Fitting a minibinder to a TfoX N-terminal domain protein

Let's begin with a phenylalanine. It sits in a loop of our target, a TfoX N-terminal domain protein from Alphaproteobacteria, and side chains from two of the binder's helices gather around its ring.

Here is the target: MPVSRDYLDHVLELLAPLGPVKARAMFGGCSLSLDGASFALIADDVLYLKADAQNRPAFEAAGCRPFAPFEDRPQQTMSYYPPPETAFDDTDELLAWARPAVSAALRAKAAKKPARTKAPRTKP

And here is the starting design, a minibinder of 65 residues: GDAEKAEMLRIMEDFKEALRENIPGINVTAAAVSLILAAEELGDPEVLRRLREVAEMYAEYRRRQ

Computed backbone of the complex, before any changes:
């Protein structure tokens, strides 16, 4: 089932202060990106936020679990978390979870593009 | 690097096997999307080529549901 238009529009409205978030449809879900960095996905009308070592502890402290798509393979998780249901109470609540996810996405993007090496200076 | 590529290929095979075996899943669409995103983030040509296999297996899984 494609992402419902009402759900996507609501999420994008709450996330508007992040800037120009782009949604890209795939496999009946979608990804959300900012500045070319994917920070979230929506599937079956559930928002999942990207996590890495820096923002994962906040999800864990709130009792959120990384999603594990198959019941008999609980160790096979993806590094995406649904935020607590209360995060959708207003924009400020959702942004508190989404801004660190954007940061995680930007870190991942920077790590995959090798920095151009500066030419060594001859001297001294 | 080679370690990340090997891990991604392993995850892709595990996901395809689970779809083939029709193992019950809570958020299989989210898994498919996240796998695509991770493969695109890695940017390895072989991993990207194998995304078509994942897409075909996912489509078959969805038809069975």
């Amino acid at each position: 089932m494609p992402v419902s238009r009402d759900y996507l529009d609501h999420v994008l409205e709450l996330l508007a202060p992040l800037g120009p978030v782009k949604a890209r449809a795939m496999f009946g879900g979608c990804s959300l990106s900012l500045d070319g960095a994917s920070f979230a996905l929506i599937a079956d009308d559930v928002l999942y936020l990207k996590a890495d070592a820096q923002n994962r502890p906040a999800f864990e402290a709130a009792g959120c679990r990384p999603f594990a798509p198959f019941e008999d393979r609980p160790q096979q998780t993806m590094s995406y978390y649904p935020p607590p249901e209360t995060a959708f109470d207003d924009t400020d609540e959702l942004l508190a979870w989404a801004r660190p996810a954007v940061s995680a996405a930007l870190r991942a993007k920077a790590a995959k593009k090798p920095a151009r090496t500066k030419a060594p200076r001859t001297k001294p | 690097g080679d370690a990340e590529k090997a891990e991604m290929l392993r995850i892709m095979e595990d996901f395809k096997e689970a779809l083939r075996e029709n193992i019950p899943g809570i958020n299989v669409t989210a898994a498919a999307v996240s796998l695509i995103l991770a493969a695109e983030e890695l940017g390895d040509p072989e991993v990207l080529r194998r995304l078509r296999e994942v897409a075909e297996m996912y489509a078959e899984y969805r038809r069975r549901q």

That phenylalanine is the target's Phe27. The binder's second helix runs past it and across the target's strands, the third helix also meets the ring, and the first lies against another target loop, around Phe70. All the structures and binding effects here are computed estimates, and only experiments could confirm them. We compare each mutant with the parent sequence, meaning the best design up to that point, and mutations are always in the binder.

Mutant 1. We start with L51M, in the third helix, where Leu51 has no lasting contact with the target. Predicted affinity is essentially unchanged, so the parent sequence stays. The methionine finds no steady partner either. Elsewhere, binder Glu4 gains a salt bridge to target Lys112, while binder Ser34 loses contact with target Met78.

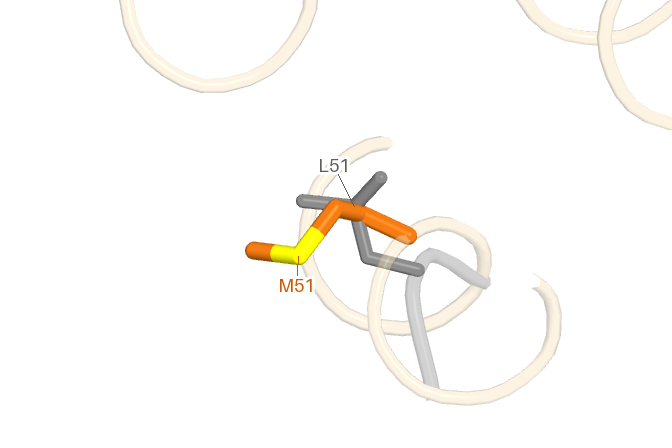
The L51M site, with no target residue near enough to draw; close-ups show the old side chain in gray, the new one in orange and target residues in blue. Only one of the repeated predictions is pictured each time, with dashes for its possible hydrogen bonds; only those that persist from model to model count as bonds in the text.

Mutant 2. E40R reverses a charge on the second helix, where Glu40 forms a salt bridge with the target's Arg24. Computed binding goes down, and the mutant cannot be placed reliably on the target. The likely reason is that an attractive pair has become two positive charges facing each other. We keep the glutamate.

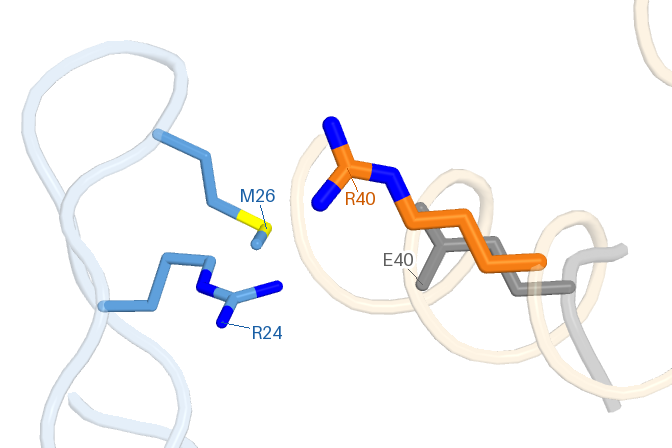
E40R beside the target's Arg24 and Met26.

Mutant 3. On the first helix, A18L enlarges an alanine that rests against the target's Phe70. This is predicted to destabilize the complex severely, and we set it aside. There is no trustworthy bound structure to inspect, but leucine may be awkward to accommodate where a methyl group lets the helix lie close to the ring.

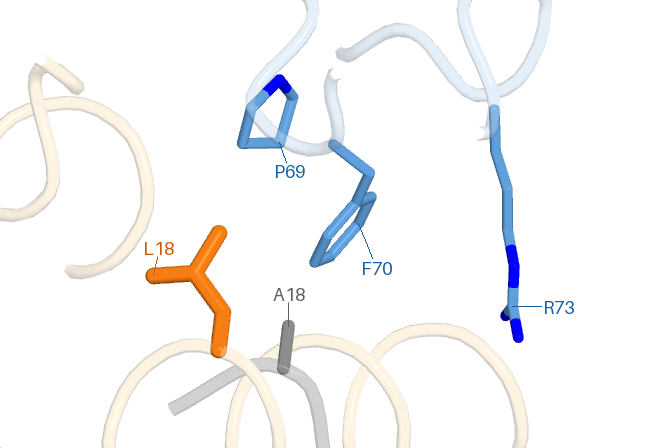
A18L with Pro69, Phe70 and Arg73 of the target.

Mutant 4. Now take N27K and Y58L together. Asn27, in the loop before the second helix, hydrogen-bonds to target Tyr48 and touches Phe67, while Tyr58, on the third helix, leans on target Phe27. Predicted affinity is higher, and this becomes the parent sequence. Lys27 keeps the Phe67 contact without the hydrogen bond, Leu58 still meets Phe27, and binder Arg62 gains a hydrogen bond to the Phe27 backbone. Perhaps the smaller leucine lets the third helix settle closer, but we cannot divide the credit between the mutations.

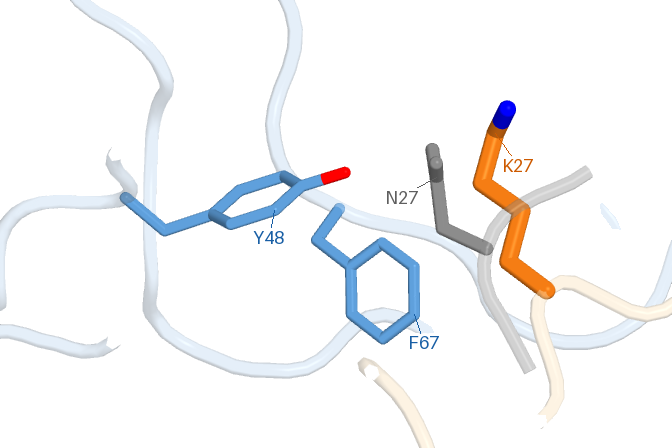
N27K near the target's Tyr48 and Phe67.

Mutant 5. D14L and A18L put two leucines on the first helix. Both original residues touch target Phe70, and Asp14 also makes a salt bridge with Arg73 and a hydrogen bond to Gln76. Computed binding goes down, so neither is kept. Both leucines reach Phe70, and binder Arg10 now bonds to Gln76, but the aspartate's polar links are gone, a plausible cost. Notice that Leu18 can fit in this setting, so any crowding there is not absolute.

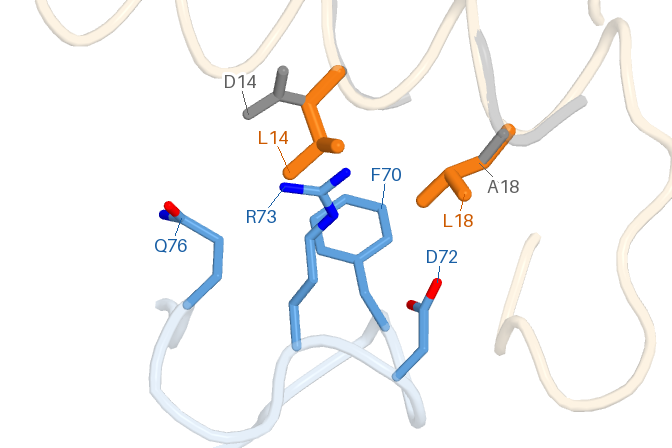
D14L and A18L with the target's Phe70, Asp72, Arg73 and Gln76.

Mutant 6. Staying on that helix, we have I11Y with F15A. Ile11 only grazes the target's Phe70, Gln76 and Met78, whereas Phe15 sits against Phe70. Predicted affinity is much lower, no convincing complex emerges, and the pair is dropped. Losing the contact between aromatic rings could be responsible, as could the bulk of the new tyrosine.

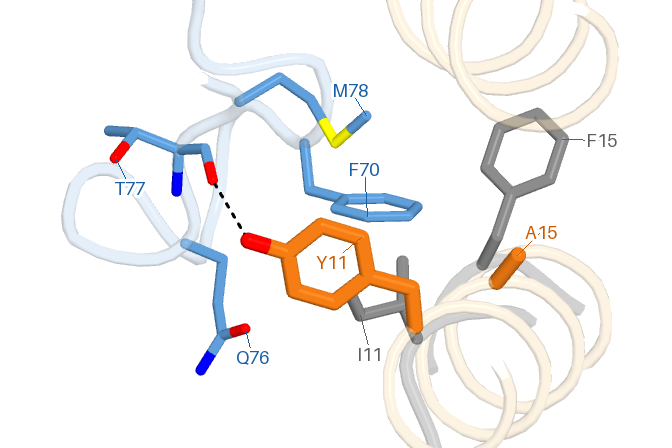
I11Y and F15A among target residues Phe70, Gln76, Thr77 and Met78.

Mutant 7. I23K and I26N make the binder's loop more polar. Ile23 brushes the target's Asp72, and Ile26 brushes Pro69. The pair is predicted to destabilize the complex greatly, leaving the binder's position uncertain, and both isoleucines stay. Such light contacts hardly explain the loss. One or both side chains may instead help hold the loop in shape.

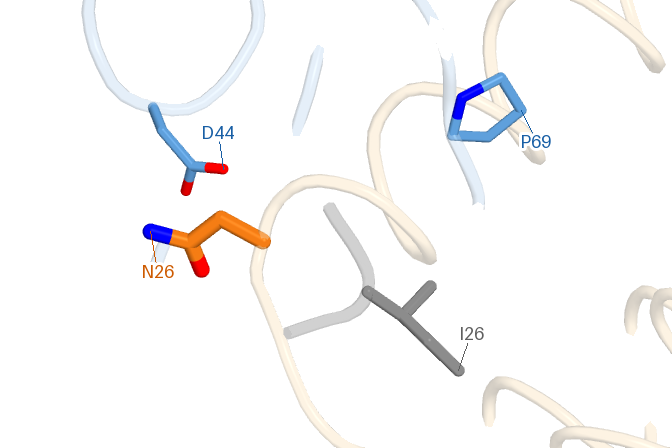
I26N, laid onto the parent's bound structure, with target Asp44 and Pro69.

Mutant 8. Next is A30W, on the second helix, where Ala30 lies against the target's Tyr48 and Phe67. Computed binding goes down sharply, and the alanine remains. No dependable arrangement is found for this mutant. My reading is that the space beside those rings suits a methyl group and has no room for an indole.

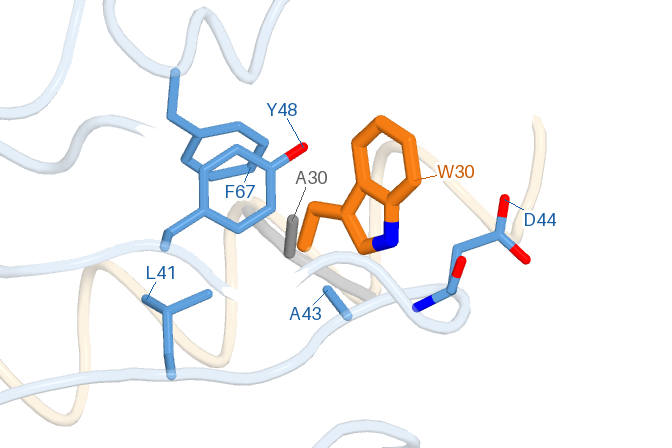
A30W with the target's Leu41, Ala43, Asp44, Tyr48 and Phe67.

Mutant 9. L51M returns, now in a parent sequence carrying N27K and Y58L, where Leu51 still has no steady target partner. This time it is predicted to stabilize the complex, and we carry it forward. Met51 reaches target Phe27, although binder Ile36 loses its contact with Met26. A flexible, sulfur-containing side chain suits an aromatic ring, and the intervening mutations may have brought this ring within reach. So the same mutation can fare differently in different surroundings.

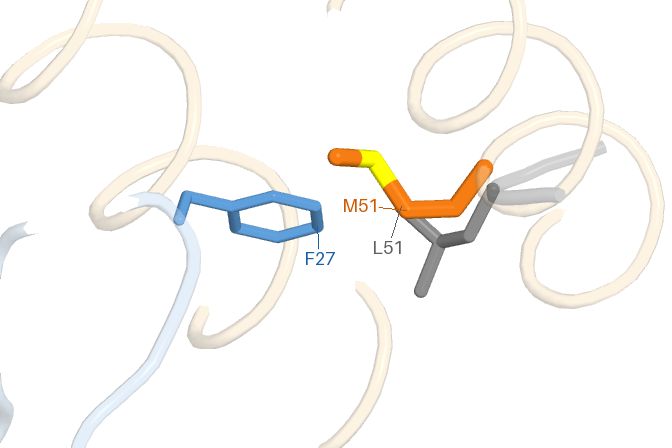
L51M alongside the target's Phe27.

Mutant 10. Back in the loop, I26V trims one carbon from Ile26, which in the current parent sequence touches target Phe70. Predicted affinity is higher, and the valine is kept. It touches Phe70 too, so the contacts don't explain the gain. Possibly it fits the loop more comfortably while remaining branched and hydrophobic.

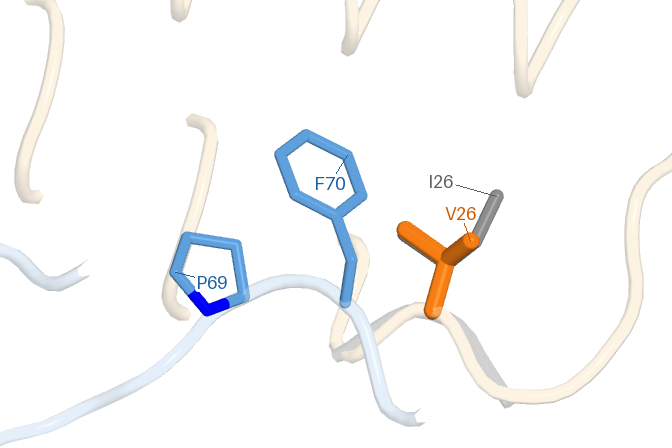
I26V next to target Pro69 and Phe70.

Mutant 11. What about A32I? Ala32, on the second helix, lies directly against the target's Phe27. Computed binding goes down a long way, and the parent sequence stands. Isoleucine still meets the ring, and new contacts form between binder Phe15 and target Pro69, and binder Ile36 and target Met26. But binder Ile11 and Asp14 both lose hold of Gln76, and Asp14 nestles less closely against Arg73. The extra bulk may shift the whole binder.

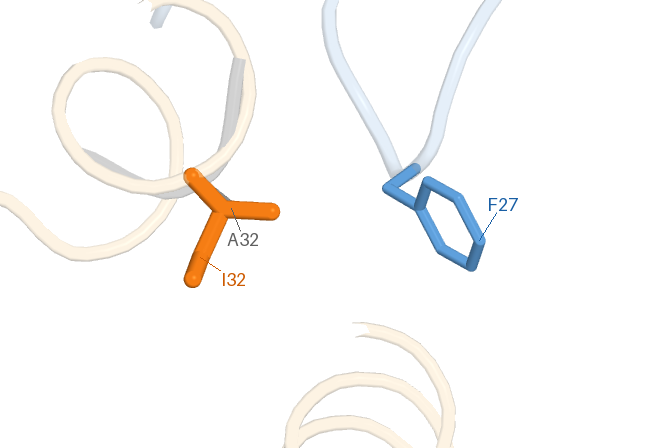
A32I and the target's Phe27.

Mutant 12. M8L changes a first-helix methionine that makes no consistent contact with the target. Computed binding goes up, giving us a new parent sequence. Leu8 only just reaches target Met78, which seems too little to account for the result. Leucine might also steady the binder's own helices.

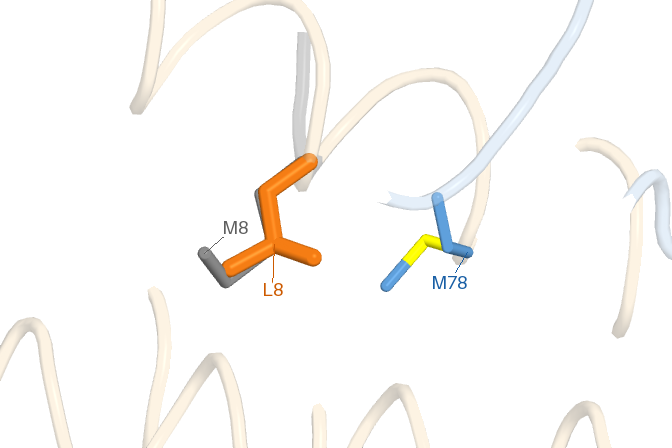
M8L shown with target Met78.

Mutant 13. One turn along, I11R puts a charged side chain where Ile11 now rests on the target's Gln76 and Met78. Predicted affinity is lower, so we keep isoleucine. The arginine retains Met78 and hydrogen-bonds to the backbone of target Thr77, but close packing is lost between binder Asp14 and Arg73, and between binder Leu35 and Met78. Apparently the new hydrogen bond does not repay that disturbance.

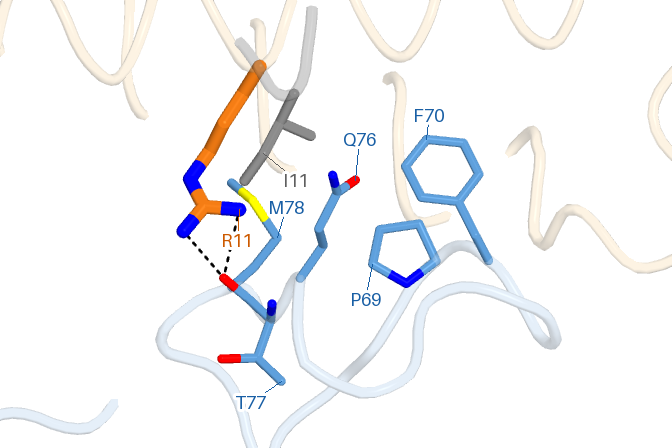
I11R with target residues Pro69, Phe70, Gln76, Thr77 and Met78.

Mutant 14. In the middle of the second helix, S34I replaces a serine that touches the target's Met78 and Tyr80. Computed binding stays about level, and the serine is retained. Isoleucine reaches target Leu41 and Phe67 as well, while binder Ala31 comes away from Pro69. The gains and the loss may cancel: touching more of the target need not improve a design.

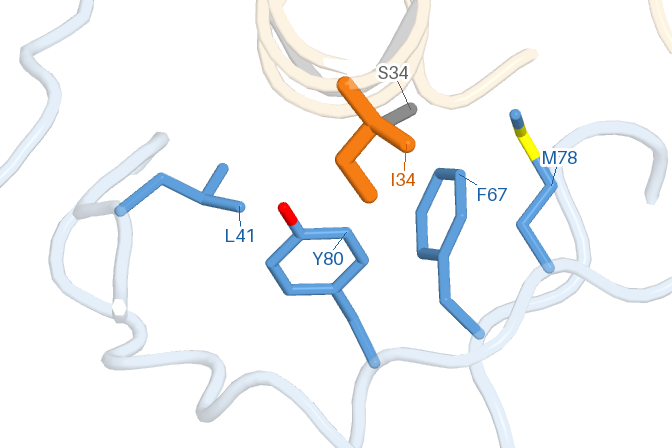
S34I among the target's Leu41, Phe67, Met78 and Tyr80.

Mutant 15. A30I and E41K alter opposite ends of the second helix. Ala30 faces target Tyr48 and Phe67, while Glu41 forms a salt bridge with target Lys50 and touches Ala108. Together they are predicted to destabilize the complex badly, and neither goes forward. Without a reliable bound structure, we can suspect crowding at position 30, as with tryptophan, or repulsion from Lys50, but we cannot separate the two.

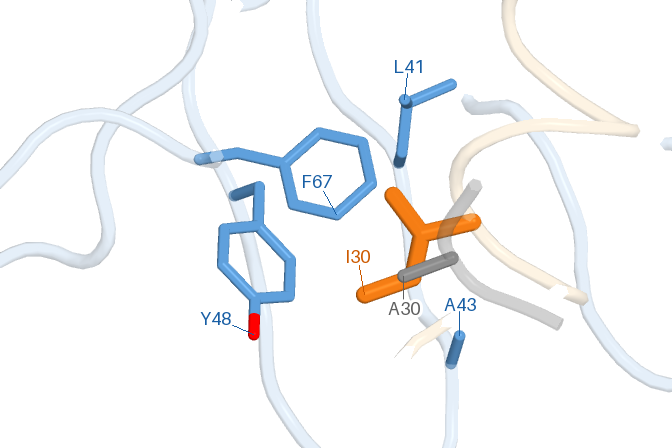
A30I with Leu41, Ala43, Tyr48 and Phe67 of the target.

Mutant 16. A32G removes the methyl group that Ala32 presents to the target's Phe27. Predicted affinity is far lower, and alanine stays. Glycine makes no lasting contact, and binder Met51 loses Phe27 too, although binder Ile36 regains Met26. Glycine may also loosen the helix. Taken with A32I, this suggests a position with little tolerance for either more or less bulk.

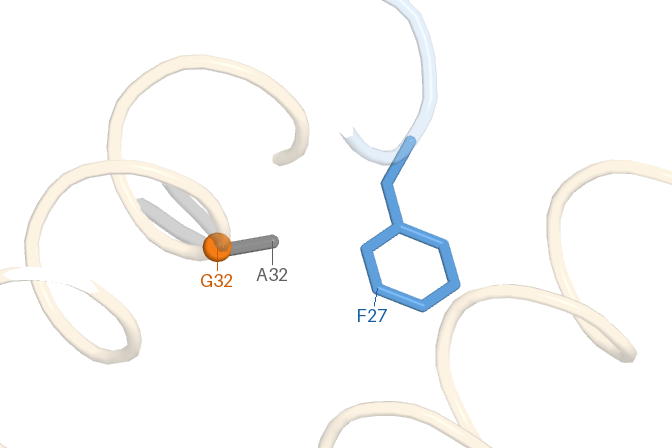
A32G beside target Phe27.

Mutant 17. L37G takes away a second-helix side chain that lies across the target's Met26, Ser31 and Leu41. Computed binding goes down steeply, so the leucine is kept. Glycine holds none of those contacts, and a new one between binder Glu41 and target Lys112 does not compensate. The mutation probably uncovers a largely hydrophobic patch and makes the helix less stable.

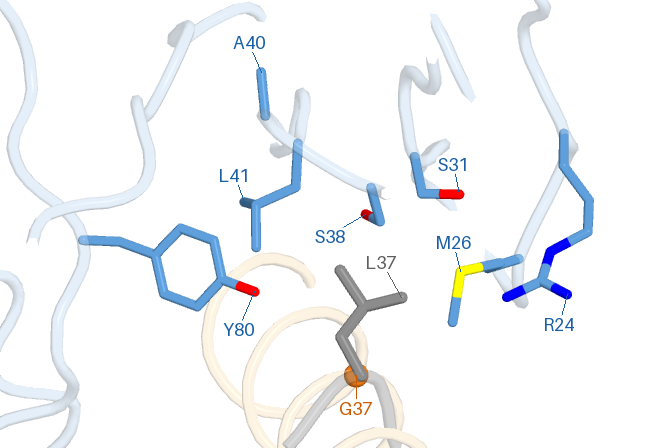
L37G with target residues including Met26, Ser31, Ser38 and Leu41.

The best design overall is therefore mutant 12, which carries M8L, I26V, N27K, L51M and Y58L. Its predicted affinity is much higher than the starting design's, and its interface is modelled with confidence.

Here is its sequence: GDAEKAELLRIMEDFKEALRENIPGVKVTAAAVSLILAAEELGDPEVLRRMREVAEMLAEYRRRQ

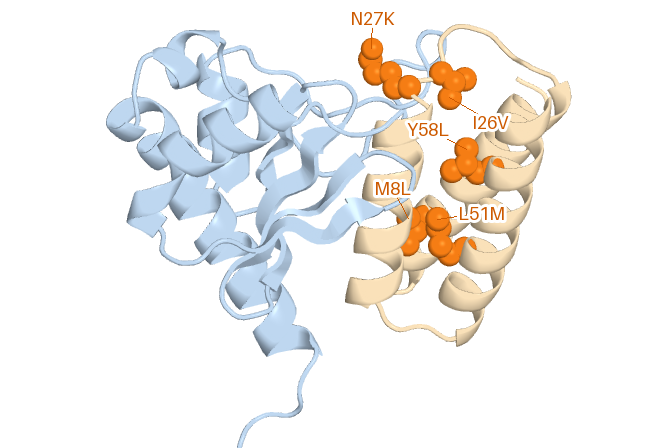
The final complex, with the target in pale blue, the binder in pale orange and side chains that differ from the start as orange spheres.

So what does this target want from a binder? The predictions favor a hydrophobic cradle for its Phe27, built from the binder's Ala32, Ile36, Met51, Ala55 and Leu58, with Arg62 bonding to the target backbone. Along the second helix, they favor a small alanine at 30 against target Tyr48 and Phe67, and a full leucine at 37 over Met26 and Leu41, while position 34 accepts serine or isoleucine. Binder glutamates at 40 and 41 complement the target's Arg24 and Lys50.

Around the target's Phe70 loop, the favored binder offers hydrophobic Ile11, Phe15 and Val26, with Leu8 at the margin and Asp14 pairing with target Arg73 and Gln76. Its Gly25 and Lys27 add backbone hydrogen bonds to target Glu71 and Pro69. The predictions argue against bulk at binder positions 18, 30 and 32, glycine at 32 or 37, arginine at 11 or 40, and making 23 and 26 polar together.